# Nanobody substitutions against an XRE family transcriptional regulator

The target is an XRE family transcriptional regulator from the Bacteroidota/Chlorobiota group.

Target sequence: MSKSVVKSEIELFAINKAKKLREEANLSQSELAFKLGVSNGFIGQVESIKFPSKYNLDHIDKLALIFNCSPKEFLPELPINKNSEEFLL

Starting nanobody, numbered sequentially along the chain: QVQLVESGGGLVQPGGSLRLSCAASGFTFSDSYMTWVRQAPGKGPEWIATILPDGDTTYDDSTKGRFTISRDNAKNTLYLQMTSLKPEDTALYYCAKIDPYPEYGTPDDEKYRGPGTQVTVSS

Predicted complex (target, then binder):
Amino acid sequence: MSKSVVKSEIELFAINKAKKLREEANLSQSELAFKLGVSNGFIGQVESIKFPSKYNLDHIDKLALIFNCSPKEFLPELPINKNSEEFLL
Amino acid sequence: QVQLVESGGGLVQPGGSLRLSCAASGFTFSDSYMTWVRQAPGKGPEWIATILPDGDTTYDDSTKGRFTISRDNAKNTLYLQMTSLKPEDTALYYCAKIDPYPEYGTPDDEKYRGPGTQVTVSS
Repeated sequence: MSKSVVKSEIELFAINKAKKLREEANLSQSELAFKLGVSNGFIGQVESIKFPSKYNLDHIDKLALIFNCSPKEFLPELPINKNSEEFLL
Repeated sequence: QVQLVESGGGLVQPGGSLRLSCAASGFTFSDSYMTWVRQAPGKGPEWIATILPDGDTTYDDSTKGRFTISRDNAKNTLYLQMTSLKPEDTALYYCAKIDPYPEYGTPDDEKYRGPGTQVTVSS
């Protein structure tokens, strides 16, 4: 039995991109939390696979401003769930 | 009615160790996500670590390896074991009960916190 998954693959894509940008900018999780206007532990919660916390679209827009990039950077170029196209016949 | 009271702070030499305690009441401690945060004078708050009801932990990178969060559900007590203390660890340390499902991650998801215990690392 696989473990319960609290975050989806698309949510993890956005989280991992934001984490990479945060580390490249030498920002601590608390420093990014301050810039994003969220609680002190929110970034750490989001970056942990054990927590259900995730970025919403408003967070993504602000992250794009903080990191001076397109909000599109936080989404994959193609859909992650490739089985859906077969399902949608 | 949620109460959190920290203790165990004090003055310690660089390289020393301290164990902080956080006594909890007014909620089901064993089901709660608990966190330690610190705040130095003139700085914003810094998250240290969070512990889940099952005992799993996650740590901020800056104190990882030196600080250990733990809990004793029978005593309704949260702990922070600190080792290899440095002057830059000087801060007010407080515990908080957190909401694991915060809407938008607002500061209200840490609104239940204790008054803190002062740790001063100095020669």

Every structure and binding outcome here comes from computation rather than measurement.

## CDR2 and CDR3 at target Phe51 and the Gly37–Phe42 stretch

What does Thr58Asp + Asp109Glu do to the starting nanobody?

Predicted affinity decreases, so the start remains the working design. Originally, binder Thr58 rests against target Phe51, and binder Asp109 against target Ser39. The variant cannot be placed reliably on the target, leaving no new contacts to compare. A charge beside an aromatic ring or a longer acidic side chain could each be responsible.

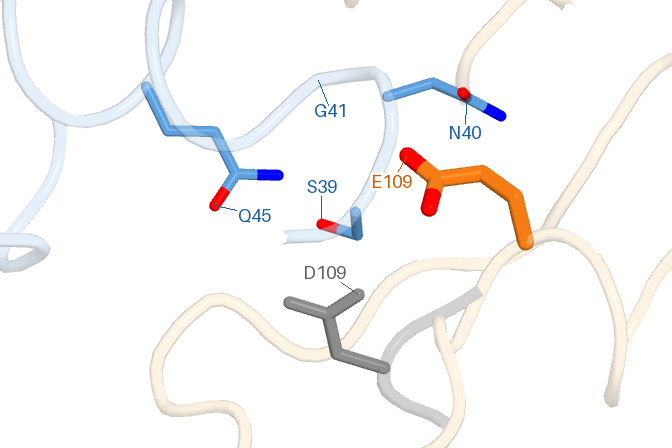
Asp109Glu is overlaid on the earlier pose near target Ser39, Asn40, Gly41 and Gln45, with the old side chain gray, the new one orange and target residues blue. These views use one predicted model apiece and draw its polar contacts as dashes; the text goes by what most predictions agree on, which may be fewer bonds.

How does Thr57Ala + Glu103Ser + Pro107Arg fare?

It is predicted to bind better and becomes the working design. In CDR3, Pro107 only grazes target Gly37 and Ser39, whereas Arg107 lies along target Phe34, Gly37 and Val38 and hydrogen-bonds to the Phe34 backbone. Binder position 103 has no lasting contact either way. Ala57 in CDR2 loses a backbone hydrogen bond to target Lys50, and binder Tyr101 leaves target Pro52. Arginine's reach is a plausible source of the gain, though the trial does not isolate it.

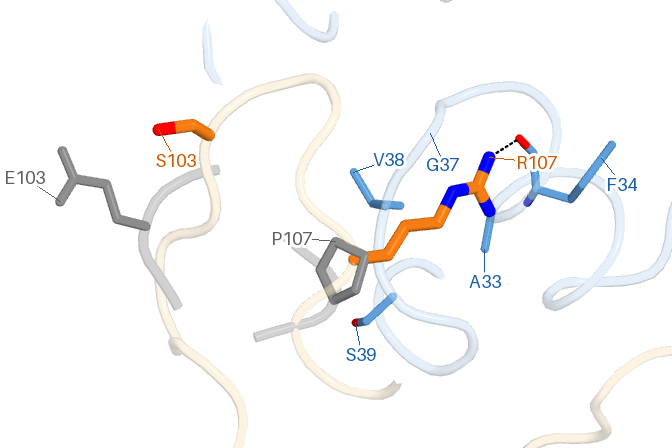
Pro107Arg and Glu103Ser are shown with target Phe34, Gly37, Val38 and Ser39.

What follows from Pro102Asp in CDR3?

The substitution is predicted to weaken binding and is dropped. Proline sits against target Phe42, while aspartate finds no stable partner. A carboxylate is probably a poor replacement for a nonpolar ring here, and removing proline may also loosen the loop.

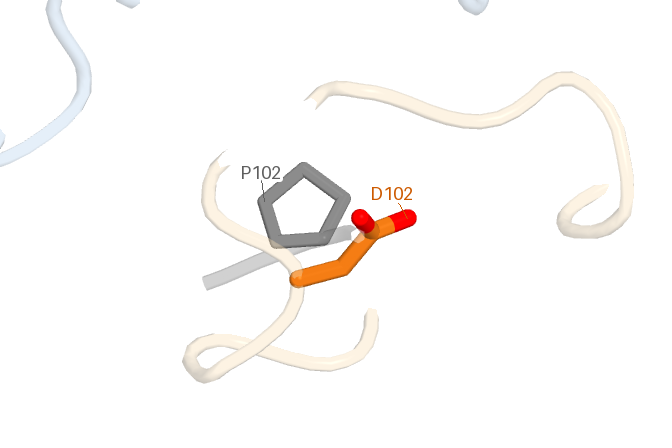
Pro102Asp is shown with the earlier binder laid onto the new pose.

Does Asp56Tyr in CDR2 help or hurt?

This variant is predicted to bind worse and is set aside. Aspartate only brushes target Phe51, while tyrosine packs against both Lys50 and Phe51. Binder Tyr104 also gains contact with target Asp58, and binder Arg107 gains a hydrogen bond to the target Val38 backbone. These added contacts do not explain the decline.

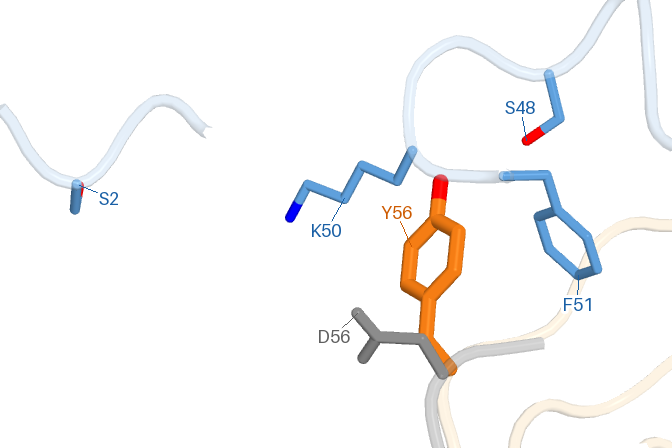
Asp56Tyr appears with target Ser48, Lys50 and Phe51.

## Around target Gln45 and its neighbors

What happens with Ile98Asp in CDR3?

Predicted affinity increases, and Asp98 joins the working design. Isoleucine scarcely reaches target Gln45, but aspartate hydrogen-bonds to both Ser39 and Gln45. Binder Tyr33 also settles against Gln45, and binder Tyr104 against target Asp58. The target's hydroxyl and amide groups can donate hydrogen bonds, which likely explains why a carboxylate suits this site better than a hydrocarbon.

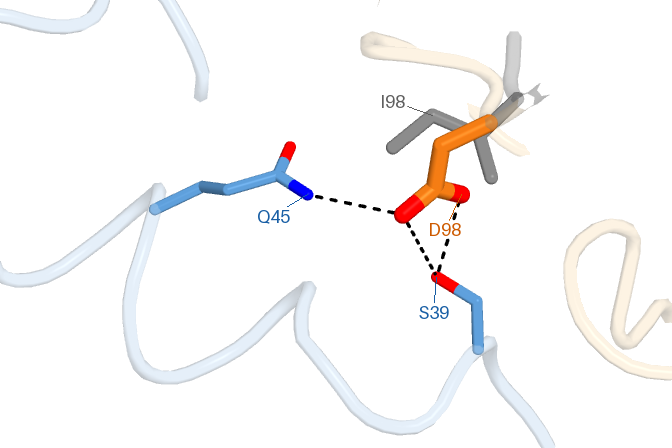
Ile98Asp is shown beside target Ser39 and Gln45.

How does the working design respond to Thr58Asn + Pro102Asp + Tyr104Asp?

Predicted affinity decreases sharply, and none of the substitutions is kept. Binder Asn58 retains target Phe51 and trades packing against Ser48 for a hydrogen bond to the Gly44 backbone. Neither new aspartate holds a contact, so position 102 loses target Phe42 and position 104 loses target Asp58 and Lys62. Binder Thr50 also parts from target Gln45, and the salt bridge from binder Asp54 to target Lys3 disappears. Pro102Asp is unfavorable on its own, but its share of this larger loss is unknown.

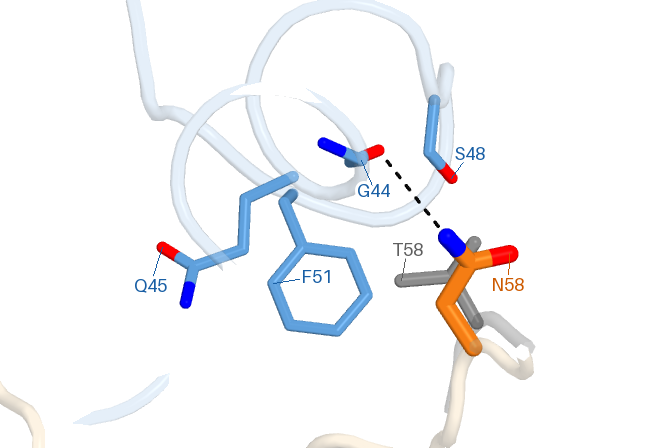
Thr58Asn is shown with target Gly44, Gln45, Ser48 and Phe51.

What is the effect of Thr58Ile alone?

It is predicted to weaken binding, so threonine stays. Isoleucine keeps target Ser48 and Phe51 and adds Gly44, Gln45 and Lys50, while the binder Pro100 backbone gains a hydrogen bond to target Ser53. However, target Gln45 loses its hydrogen bond with binder Thr50 and its packing with binder Tyr33, and the salt bridge to target Lys3 breaks. The bulkier side chain may win its contacts at its neighbors' expense.

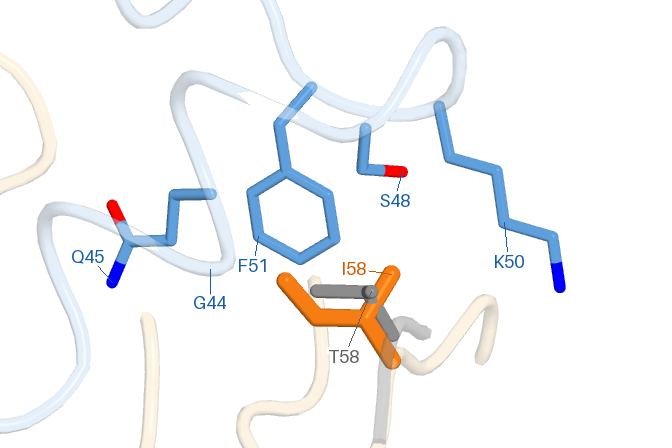
Thr58Ile appears among target Gly44, Gln45, Ser48, Lys50 and Phe51.

Where does Tyr33Phe in CDR1 leave the design?

Predicted affinity is about the same, and Tyr33 is retained. Without its hydroxyl, the ring still meets target Phe51 and Pro52 but no longer Gln45. Backbone hydrogen bonds appear from binder Pro100 to target Ser53 and from binder Pro102 to target His59. The hydroxyl seems dispensable.

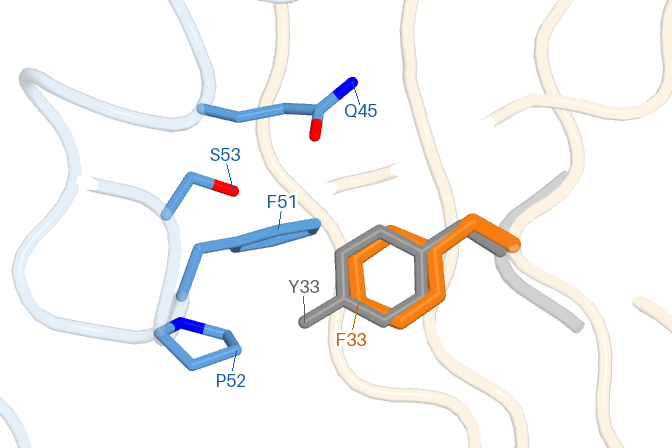
Tyr33Phe is shown with target Gln45, Phe51, Pro52 and Ser53.

## The CDR3 loop and the CDR2 face

What comes of Pro102Glu + Arg107Leu?

The pair is predicted to bind far worse and is discarded. Glu102 keeps contact with target Phe42 and adds a hydrogen bond to Ser39. Leu107 touches only target Val38, giving up Gly37 and Phe34, including the backbone hydrogen bond. Elsewhere, packing is gained at target Asn40 and Lys50, while contacts with target Gln45, Lys3 and Lys62 are lost. A charge beside Phe42, the shorter reach of leucine, or both could be the cause.

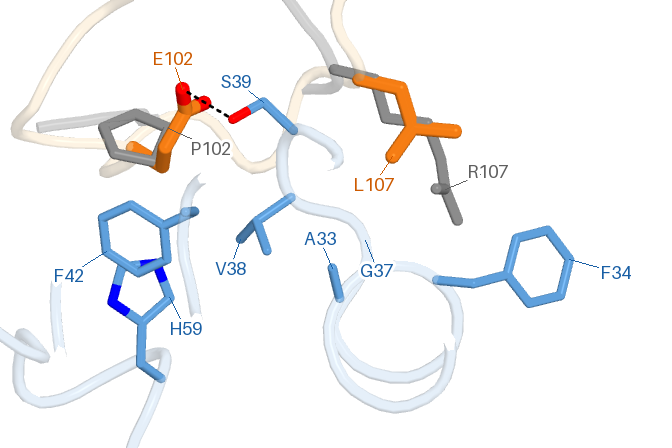
Arg107Leu and Pro102Glu appear with target Phe34, Gly37, Val38, Ser39 and Phe42.

How does Tyr104Trp compare with the working design?

It is predicted to bind about equally well and is not adopted. Tyrosine lies against target Asp58 and Lys62, and tryptophan against Asp58 and His59. The salt bridge to target Lys3 is lost again, this time without evident cost, suggesting that it is not essential. Either aromatic side chain appears to serve here.

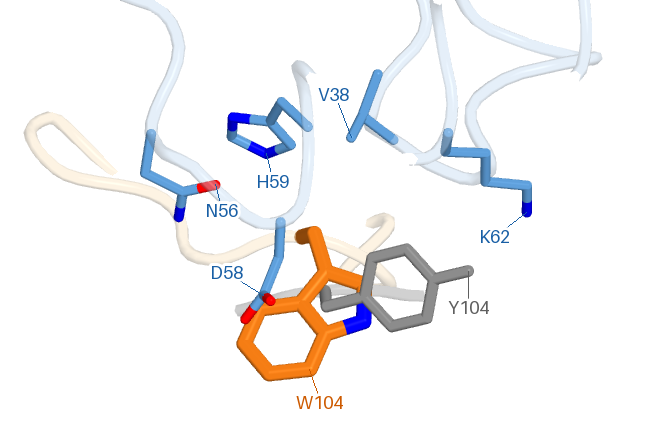
Tyr104Trp is shown near target Asn56, Asp58, His59 and Lys62.

What does Thr58Ala do?

Predicted affinity holds roughly steady, and the working design keeps threonine. Alanine still touches target Phe51 but not Ser48. As with isoleucine, binder Tyr33 leaves target Gln45 and binder Pro100 bonds to target Ser53, yet here the hydrogen bond from binder Thr50 to Gln45 survives. Small size may matter more at binder position 58 than a hydroxyl does.

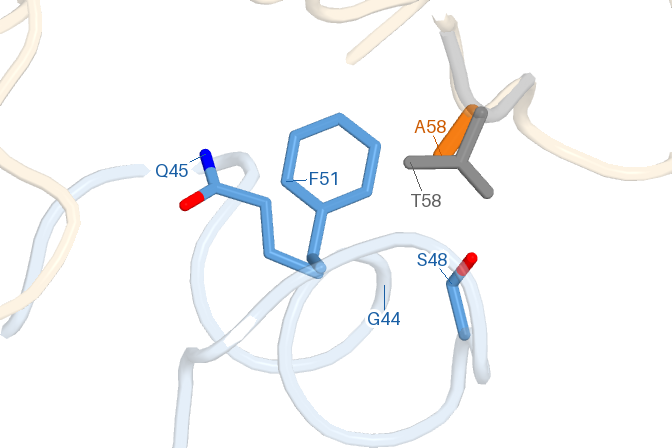
Thr58Ala appears with target Gly44, Gln45, Ser48 and Phe51.

How does Thr50Tyr + Pro100His turn out?

It is predicted to weaken binding greatly and is left behind. In the working design, Thr50 of CDR2 hydrogen-bonds to target Gln45 and packs against Gln45 and Phe51, while Pro100 of CDR3 skims target Phe42, Gln45 and Ser53. No dependable binding pose emerges for the variant. Crowding by the larger rings is plausible, but neither can be singled out.

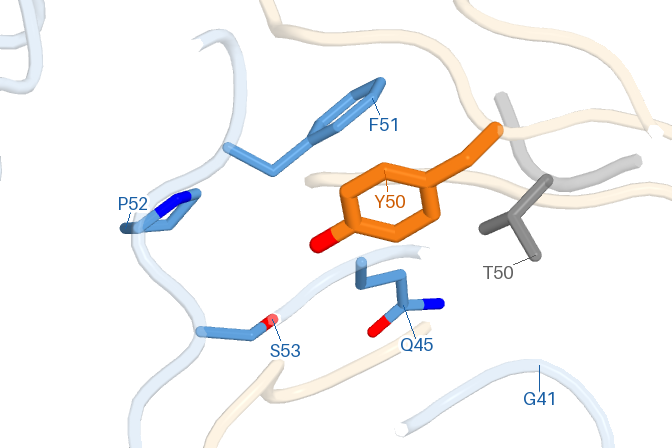
Thr50Tyr is shown with target Gly41, Gln45, Phe51, Pro52 and Ser53.

## Along the target's Gly37–Asn40 loop

What is the result of Arg107Tyr?

Predicted binding is little changed, so arginine stays. Tyrosine covers target Gly37 and Val38 but loses Phe34 and its backbone hydrogen bond. Binder Asp56 picks up target Lys50, and binder Tyr104 leaves target Asp58. Arginine's charge and its bond to Phe34 thus look optional. Packing across both Gly37 and Val38, which neither proline nor leucine achieves, may count for more.

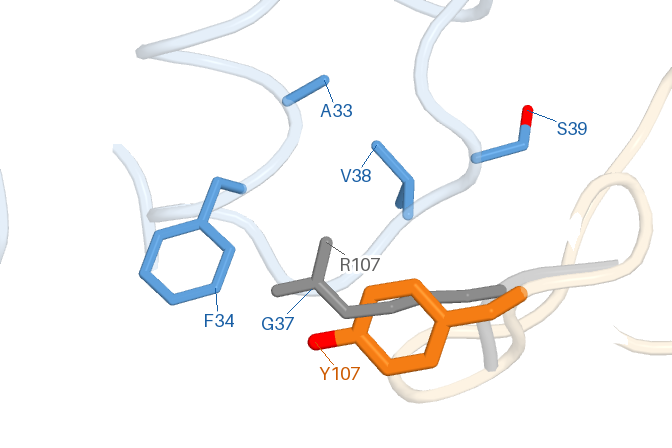
Arg107Tyr appears beside target Phe34, Gly37 and Val38.

What about Ile51Val + Thr106Tyr?

Together they are predicted to strengthen binding, and both enter the working design. In CDR2, binder position 51 goes from a faint contact with target Phe51 to none that persists. In CDR3, Thr106 shares a backbone-to-backbone hydrogen bond with target Gly37, whereas Tyr106 only grazes Gly37, Val38 and Ser39. Binder Tyr104 also loses target Asp58. The contacts do not account for the gain, and neither substitution is tested alone.

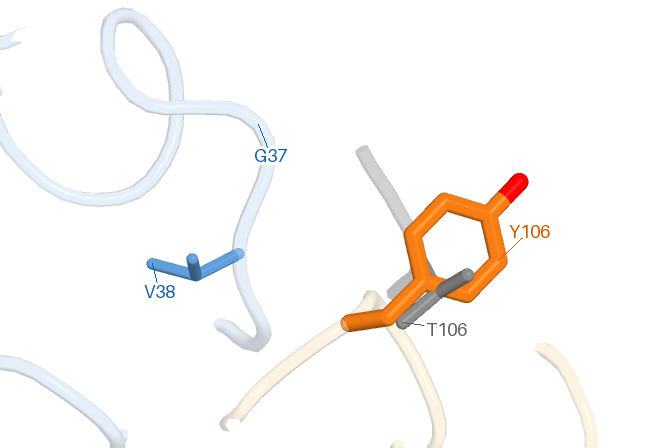
Thr106Tyr is shown with target Gly37 and Val38.

How does Tyr33Met + Asp98Tyr + Gly105Tyr perform?

Predicted affinity decreases steeply, and the working design stands. The variant has no trustworthy pose, so only the earlier contacts offer clues. Binder Tyr33 lies against target Gln45, Phe51 and Pro52, binder Asp98 bonds to target Ser39 and Gln45, and binder Gly105 pairs its backbone with that of Ser39. Bulky tyrosines may not fit around Ser39, though losing the ring at position 33 could also contribute.

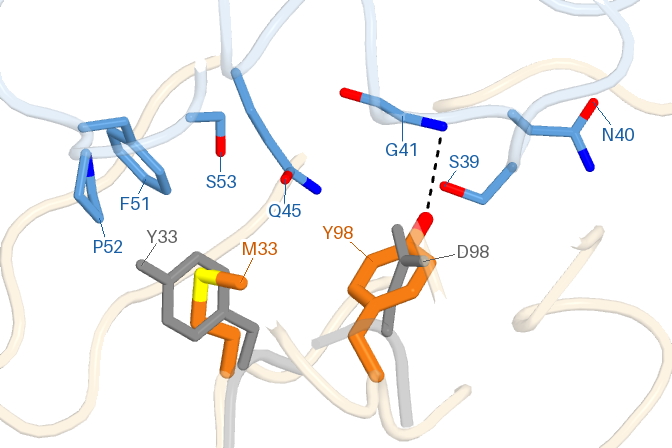
Tyr33Met and Asp98Tyr appear with target Ser39, Gln45, Phe51 and Pro52.

What does Asp98Ile do by itself?

The variant is predicted to bind much worse, so Asp98 remains. Isoleucine cannot make the hydrogen bonds to target Ser39 and Gln45 and hardly meets Gln45 at all. Binder Tyr33 also loses Gln45, and binder Glu110 loses a hydrogen bond to target Asn40. Taken with Ile98Asp, this suggests that aspartate both grips the target and helps position other contacts.

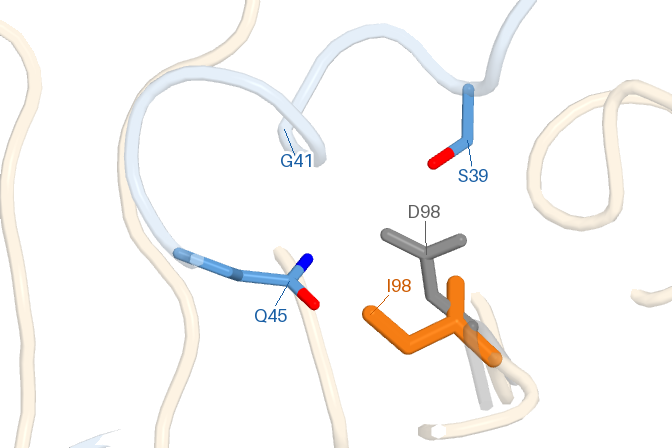
Asp98Ile is shown near target Ser39, Gly41 and Gln45.

What follows from Thr58Asp + Tyr106Ser + Asp109Glu?

The combination is predicted to weaken binding substantially and is not kept. Binder Asp58 retains its packing and adds a hydrogen bond to target Ser48, Ser106 restores the backbone bond with target Gly37, and binder Asp56 gains a salt bridge to target Lys50. Glu109 still meets target Ser39 and Asn40 and bonds to the Asn40 backbone, but loses the bond to its side chain. That loss, or the cost of a charge beside target Phe51, may outweigh the gains. Thr58Asp and Asp109Glu are only tried together, so their effects cannot be separated.

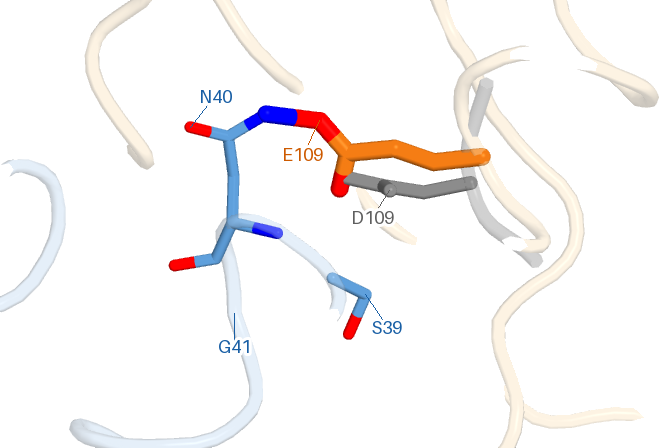
Asp109Glu appears with target Ser39, Asn40 and Gly41.

## The whole interface

The best design overall carries Ile51Val + Thr57Ala + Ile98Asp + Glu103Ser + Thr106Tyr + Pro107Arg and is predicted to bind far better than the start.

Final sequence: QVQLVESGGGLVQPGGSLRLSCAASGFTFSDSYMTWVRQAPGKGPEWIATVLPDGDATYDDSTKGRFTISRDNAKNTLYLQMTSLKPEDTALYYCAKDDPYPSYGYRDDEKYRGPGTQVTVSS

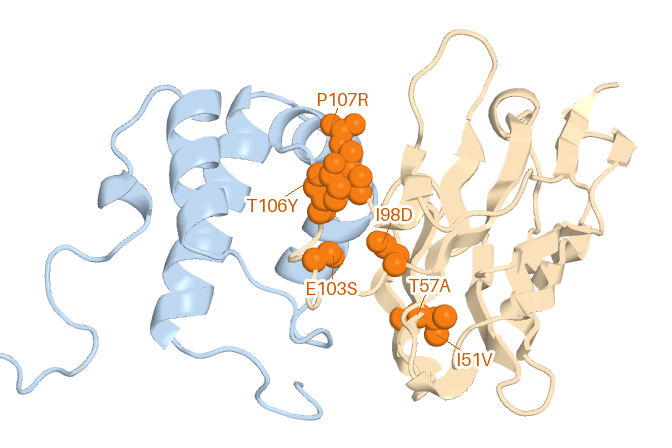
The final complex shows the target in pale blue and the binder in pale orange, with side chains that differ from the start as orange spheres.

Around target Ser39, Asn40 and Gln45, the predictions favor hydrogen-bonding partners. Binder Asp98 has the clearest support, since it is compared with isoleucine in both directions. In the final model, binder Asp109 and Glu110 bond to Asn40 and the Gly105 backbone bonds to Ser39. Framework Trp47, which is never varied, lies across target Asn40, Gly41 and Gly44.

Around target Phe51, they favor an aromatic ring at binder position 33 and a small, uncharged residue at 58, alongside binder Thr50 and Leu52. In CDR3, they favor arginine or tyrosine at 107 to cover target Gly37 and Val38, and accept tyrosine or tryptophan at 104. Proline is preferred at 102, although binder Pro100 supplies the packing against target Phe42 in the final model. Binder Val51 and Tyr106 are supported only as a pair.

The predictions argue against isoleucine at binder positions 98 and 58, aspartate at 102 and tyrosine at 56. With less certainty, because the substitutions come in groups, they also disfavor large rings at 50, 98, 100 and 105, acidic residues at 58 and 104, glutamate at 102 and 109, and leucine at 107.